The target was the putative FAD-linked sulfhydryl oxidase 088R of Frog virus 3, with the sequence: MHGCNCNRVSGHLSAVRSSGLENGPFGPSGFGPSMWFTMHSGAAERAIRGGYLTENEKAAWESWLRNLWVCIPCESCRRHYMGIVNAVDFGSVNTGDKVFRLTVDIHNMVNARLNKPHVTLQKAICIYGLDTKLGPASTITFRANTSTFN

The starting binder was a 121-residue nanobody (VHH), with the sequence: EVQLLESGGGLVQPGGSLRLSCAASGFTFDDYVMSWVRQAPGKGPEWVSGIGGSGLLKYYADSVKGRFTISRDNSKNTLYLQMNSLRAEDTAVYYCARLTPEGGGFNIDYRGQGTLVTVSS

A model of the two together, with the target as the first chain:
Amino acid sequence: MHGCNCNRVSGHLSAVRSSGLENGPFGPSGFGPSMWFTMHSGAAERAIRGGYLTENEKAAWESWLRNLWVCIPCESCRRHYMGIVNAVDFGSVNTGDKVFRLTVDIHNMVNARLNKPHVTLQKAICIYGLDTKLGPASTITFRANTSTFN
Amino acid sequence: EVQLLESGGGLVQPGGSLRLSCAASGFTFDDYVMSWVRQAPGKGPEWVSGIGGSGLLKYYADSVKGRFTISRDNSKNTLYLQMNSLRAEDTAVYYCARLTPEGGGFNIDYRGQGTLVTVSS
């Protein structure tokens, strides 16, 4: 039972928010990179499969993105995220490529708020292996470092 | 050199419609958030609408929601504003603006010369 060295973090949520524990599980540098990686990876894989989204897929992507705020453990982060998704024209999001572009746009809106660099669509394509010249699986110079877009 | 050239302004009756265009050059258009800003005679500038680089995120001031639609065609490097149900208080010079992230938000780093929209009986 003593193999876990985790500190308890849930008992002092207000202290986490006020003390600069930005890298903790409730800070944007903590939970953020995993959330972005999941979002971008799912969208990139759908883009690789090509074609138009089915109506069920469109509904699922819209519902998931609109409700993702329940998984954001930072109140100000939740509010900002909800503001971004309220601006999305989901009716136009009908291909995997557009889903991927949407996730990049959402991420860049958050980066602007956090004073983090803008990442171009071309750079995001390289990071997630959508470069058609080399193919996703064939990149030997694979951009293994997603830290430039976390 | 960044250039933004607005067109499509004119005189229109209340309830009428206009479509503004902004031809962009000198930069990679689809990398930038773009915006429309207006300035009524004798007043300060007012932000009207913004659109993300992909065209999928669209923002509107409360005063224009439901009446104005922003769009872009990245293959033509052109920004659009469709203005419906125009009112006298929409009378202004409308500017196309390029935004850059700054200070936790966005600031205008370039804008065009503007196009005049007059809504009058």

The site comprised helical target residues, including I84, A87, K98, R101, L102, D105, I106, M109, A112 and L121, and loop residues such as V88, D89, V93, N115 and T120. Most starting contacts came from the binder's CDR2, where L56 and K58 formed backbone-to-backbone hydrogen bonds with target D89 and A87, respectively. CDR1 lay against target H118 and T120, and CDR3 against M109, A112 and N115.

All structures and binding effects described here were inferred by computation, and none was observed experimentally. Numbering is sequential along each chain and follows no antibody scheme. Every mutation was in the binder, and each mutant was compared with the parent sequence, meaning the best design up to that point.

The first mutant, L56F, replaced a CDR2 leucine that rested against target V93, K98 and L102. The mutation was predicted to strengthen the interaction slightly and was carried forward. Phenylalanine kept those contacts and the backbone bond to D89, and also reached target S92. The larger ring probably covered a little more of the same, largely nonpolar patch.

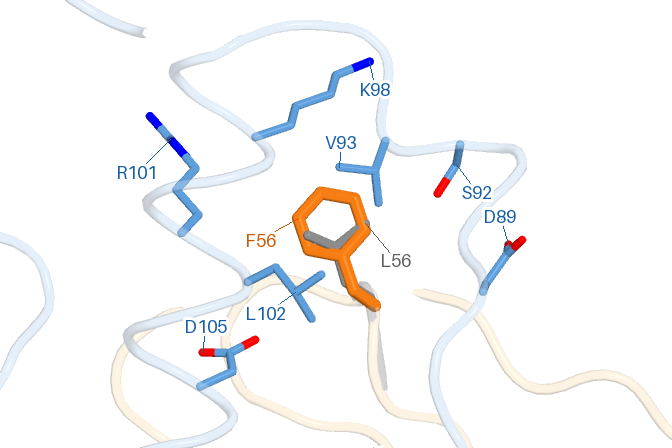
L56F is shown with target D89, S92, V93, K98 and L102, with the old side chain in gray, the new one in orange and target residues in blue. Each close-up shows one of several predicted models, with close polar atoms joined by dashes; a bond that most other predictions lack is treated as absent in the text.

L57I changed the neighbouring leucine, which touched target I84, V88 and D105. The computed verdict was strongly stabilizing for binding, and this mutant became the parent sequence. Isoleucine lay against target A87, L102, D105, I106 and M109, while binder Y59 lost its contact with M109. Because the two residues are isomers, the likely cause was shape: branching at the β-carbon places bulk nearer the backbone, which seemed to suit this hydrophobic helical surface.

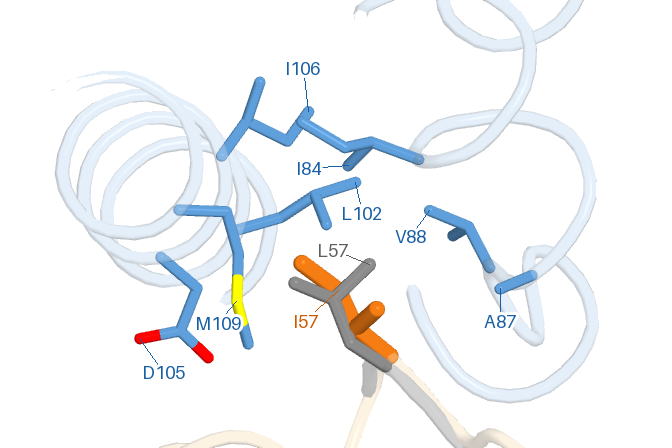
L57I is shown with target I84, A87, V88, L102, D105, I106 and M109.

D30E+T100V+F106Y altered a CDR1 aspartate that grazed target L121, a CDR3 threonine with no persistent target contact, and a CDR3 phenylalanine lying on target M109 and A112. In this mutant the modelled interaction was strengthened, and all three mutations were kept. E30 formed a salt bridge with target R101, V100 made no lasting contact, and Y106 retained A112 while binder Y59 regained M109. The new charge pair may have helped, but the gain could not be assigned to any one mutation.

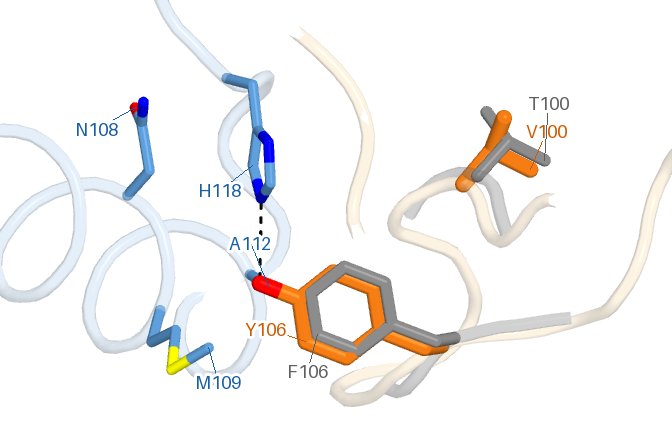
F106Y and T100V are shown with target N108, M109, A112 and H118.

D31L replaced a CDR1 aspartate that sat against target T120 and hydrogen-bonded to the backbone of L121. The mutation greatly weakened the predicted interaction and was discarded. Leucine still touched T120, but the hydrogen bond was gone, and among several shifts elsewhere binder E30 lost its salt bridge. A hydrocarbon side chain cannot accept a hydrogen bond, so the carboxylate had probably helped to hold CDR1 in place.

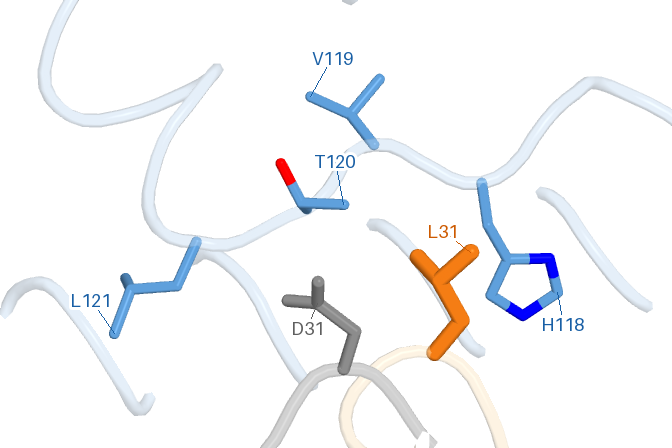
D31L is shown with target H118, V119, T120 and L121.

Y106F returned the tyrosine on target A112 to the original phenylalanine. The change was computed to be roughly neutral for binding, and the parent sequence was retained. F106 touched both A112 and M109, while binder Y59 lost M109 and binder E30 lost its salt bridge. Neither the tyrosine hydroxyl nor that salt bridge therefore appeared essential.

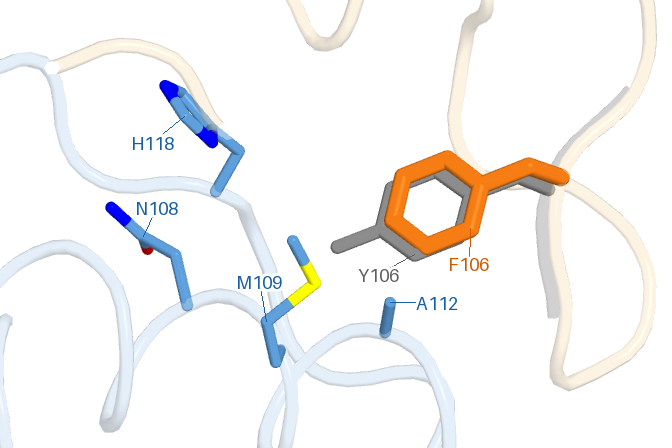
Y106F is shown with target N108, M109, A112 and H118.

N107T changed a CDR3 asparagine that had no stable contact with the target. The predicted interaction was essentially preserved, and the mutation was not adopted. Threonine likewise found no partner, as might be expected of a position outside the interface.

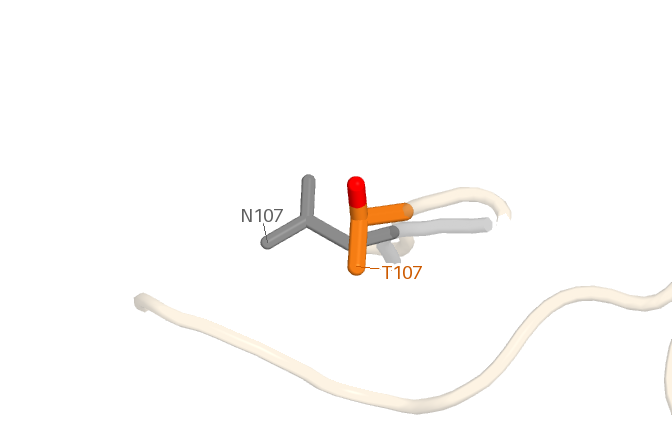
N107T is shown, with no target residue near enough to be drawn.

V33W+F56N+I57W altered a CDR1 valine that brushed target M109, together with two CDR2 residues. In the parent sequence, F56 covered target S92, V93, K98 and L102, and I57 met I84, A87, L102, D105, I106 and M109. The combination was predicted to weaken the interaction severely and was rejected. The binder could not be placed reliably on the target, so no new contacts could be assigned. A polar residue at 56 and bulky tryptophans at 33 and 57 were all plausible causes.

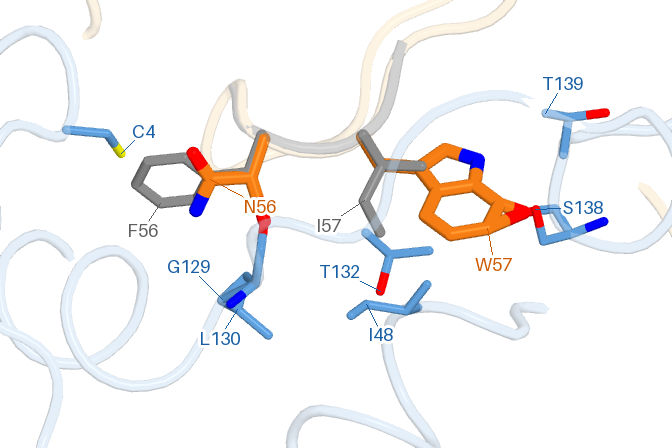
F56N and I57W are shown with the old binder laid onto the new pose, near target C4, I48, G129, L130, T132, S138 and T139.

E30D+F56L+N107T shortened the glutamate paired with target R101, restored leucine on the patch around target V93 and L102, and changed the non-contacting N107. The modelled effect on binding was about neutral, and the parent sequence stood. D30 kept the salt bridge, L56 touched the same residues as phenylalanine had, and binder G53 gained a backbone hydrogen bond to target D105. Leucine thus seemed nearly equivalent to phenylalanine, consistent with the small effect of L56F.

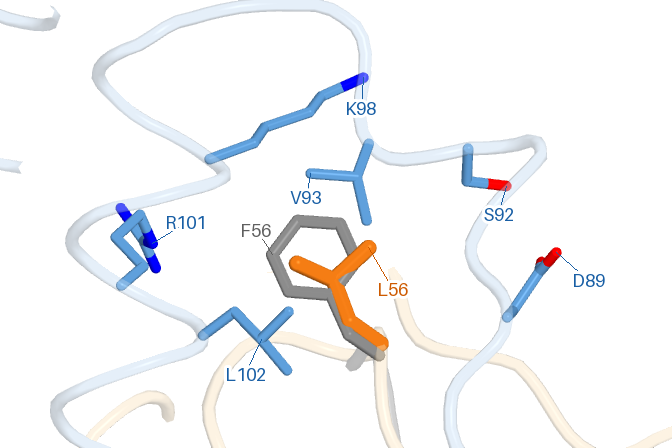
F56L is shown with target D89, S92, V93, K98, R101 and L102.

G104S added a side chain to a CDR3 glycine whose backbone hydrogen-bonded to target N115. In this mutant the computed interaction was weakened, so glycine was kept. Serine lost that bond and only skimmed target A112, R113 and N115, while binder I57 lost contact with I84. Glycine can adopt backbone angles unfavourable to other residues, and the loop may have needed that freedom to reach N115.

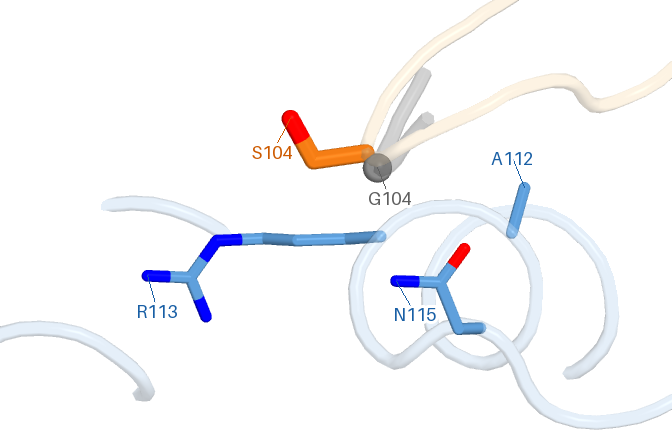
G104S is shown with target A112, R113 and N115.

F56A+I57L+P101G changed the ring on the target's V93 patch, the isoleucine against target L102, I106 and M109, and a CDR3 proline resting on target A112. Together these mutations sharply weakened the predicted interaction, and none was retained. A56 kept only its backbone bond, L57 met target I84, A87, V88 and D105, and G101 scarcely reached A112. The earlier L57I result implicated the return to leucine, although lost nonpolar contact at 56 and a more flexible CDR3 could also have contributed.

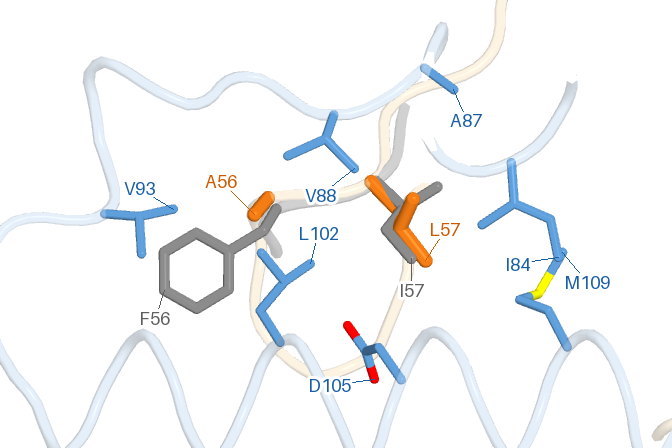
I57L and F56A are shown with target I84, A87, V88, V93, L102, D105 and M109.

I57M changed only the isoleucine lying between target I84 and A87 and the helical stretch from L102 to M109. The computed verdict was strongly destabilizing for binding, and isoleucine remained. Methionine touched target V88, D105 and M109 but missed I84, A87, L102 and I106. Like leucine, it is hydrophobic but lacks a β-branch, which supported the inference that shape mattered here as well as hydrophobicity.

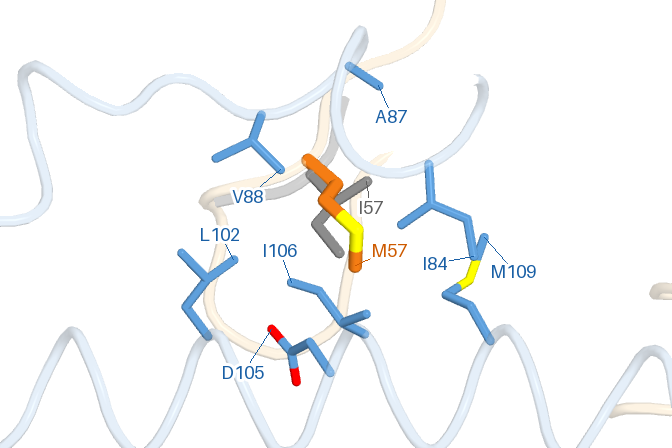
I57M is shown with target I84, A87, V88, L102, D105, I106 and M109.

E30D+F56G+N107T again altered the partner of target R101 and the non-contacting N107, this time also removing the side chain that covered target S92, V93, K98 and L102. The modelled interaction was greatly weakened, and the mutant was set aside. The salt bridge and the backbone bond to target D89 survived, but G56 left the patch uncovered. This mutant differed from the near-neutral E30D+F56L+N107T only at position 56, which traced the loss to that residue and suggested a need for hydrophobic bulk.

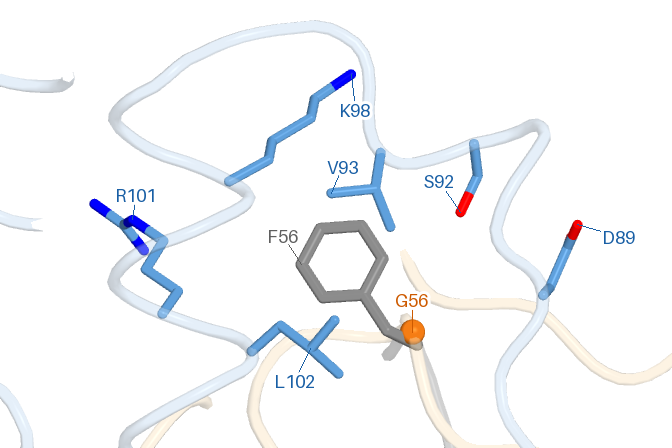
F56G is shown with target D89, S92, V93, K98, R101 and L102.

S54M+G104N+Y106W replaced the serine and glycine that made backbone hydrogen bonds to target D105 and N115, respectively, and the tyrosine on target A112. The combination was predicted to weaken the interaction greatly and was not carried forward. M54 kept its bond and lay against target R101, D105 and L121, and W106 covered M109 and A112, but N104 had no lasting contact. Binder E30 and D31 also lost their polar links to the target. The added nonpolar contact apparently failed to offset these losses, and although the result agreed with G104S, no single mutation could be blamed.

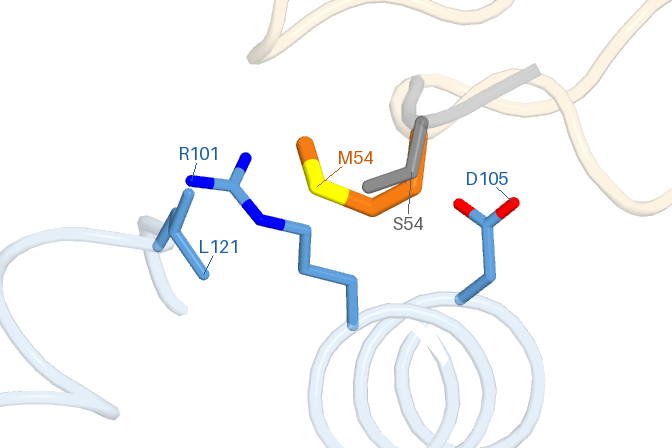
S54M is shown with target R101, D105 and L121.

E30D+V33P+K58I changed the glutamate paired with target R101, the valine grazing target M109, and the lysine whose backbone bonded to target A87. The predicted effect on binding was strongly destabilizing, and the parent sequence was unchanged. D30 made only glancing contact with R101 and L121, P33 had no stable partner, and I58 kept the backbone bond. These modest shifts did not explain so large a loss. Since E30D had been tolerated in another combination, backbone strain from proline or loss of the lysine's charge near target D89 seemed more likely.

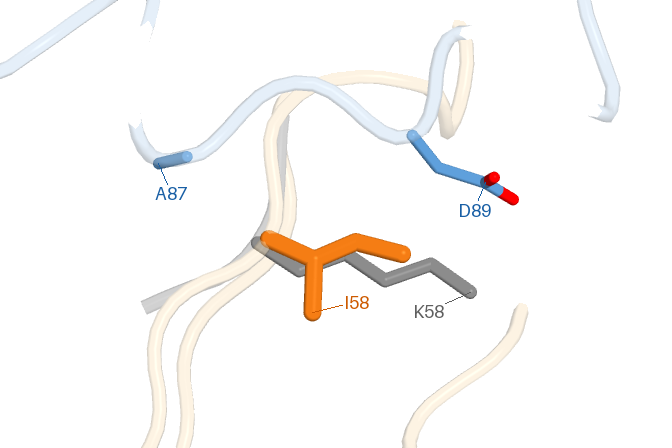
K58I is shown with target A87 and D89.

The best design overall was D30E+L56F+L57I+T100V+F106Y, which had a confidently modelled interface and was predicted to bind far better than the starting nanobody. Its sequence was: EVQLLESGGGLVQPGGSLRLSCAASGFTFEDYVMSWVRQAPGKGPEWVSGIGGSGFIKYYADSVKGRFTISRDNSKNTLYLQMNSLRAEDTAVYYCARLVPEGGGYNIDYRGQGTLVTVSS

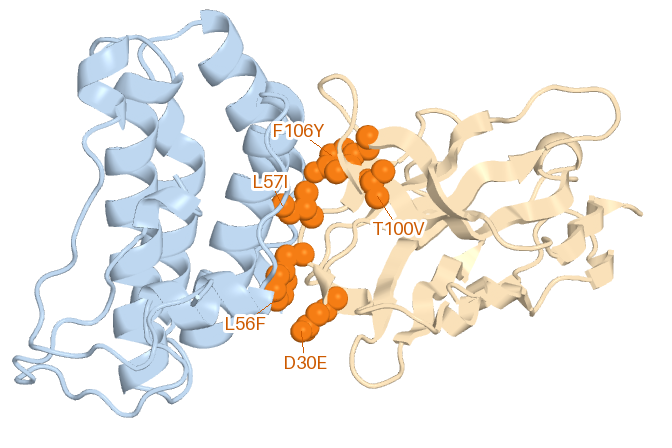
The whole final complex is shown with the target in pale blue, the binder in pale orange and the side chains that differ from the start as orange spheres.

Taken together, the predictions favoured a binder anchored through CDR2, with backbone hydrogen bonds to target A87 and D89 on either side of an isoleucine at position 57. They favoured a substantial hydrophobic residue at binder position 56, where phenylalanine was at most slightly ahead of leucine. Around this core, they preferred aspartate at 31, bonded to the backbone of target L121, and glycine at 104, bonded to target N115. There appeared to be more latitude at binder positions 30 (glutamate or aspartate), 106 (tyrosine or phenylalanine) and 107 (asparagine or threonine). The predictions argued against leucine or methionine at 57, removal of the side chain at 56, leucine at 31 and an added side chain at 104. Substitutions at 33, 54, 58 and 101 occurred only within unfavourable combinations, so they warranted caution, although their individual effects remained unresolved.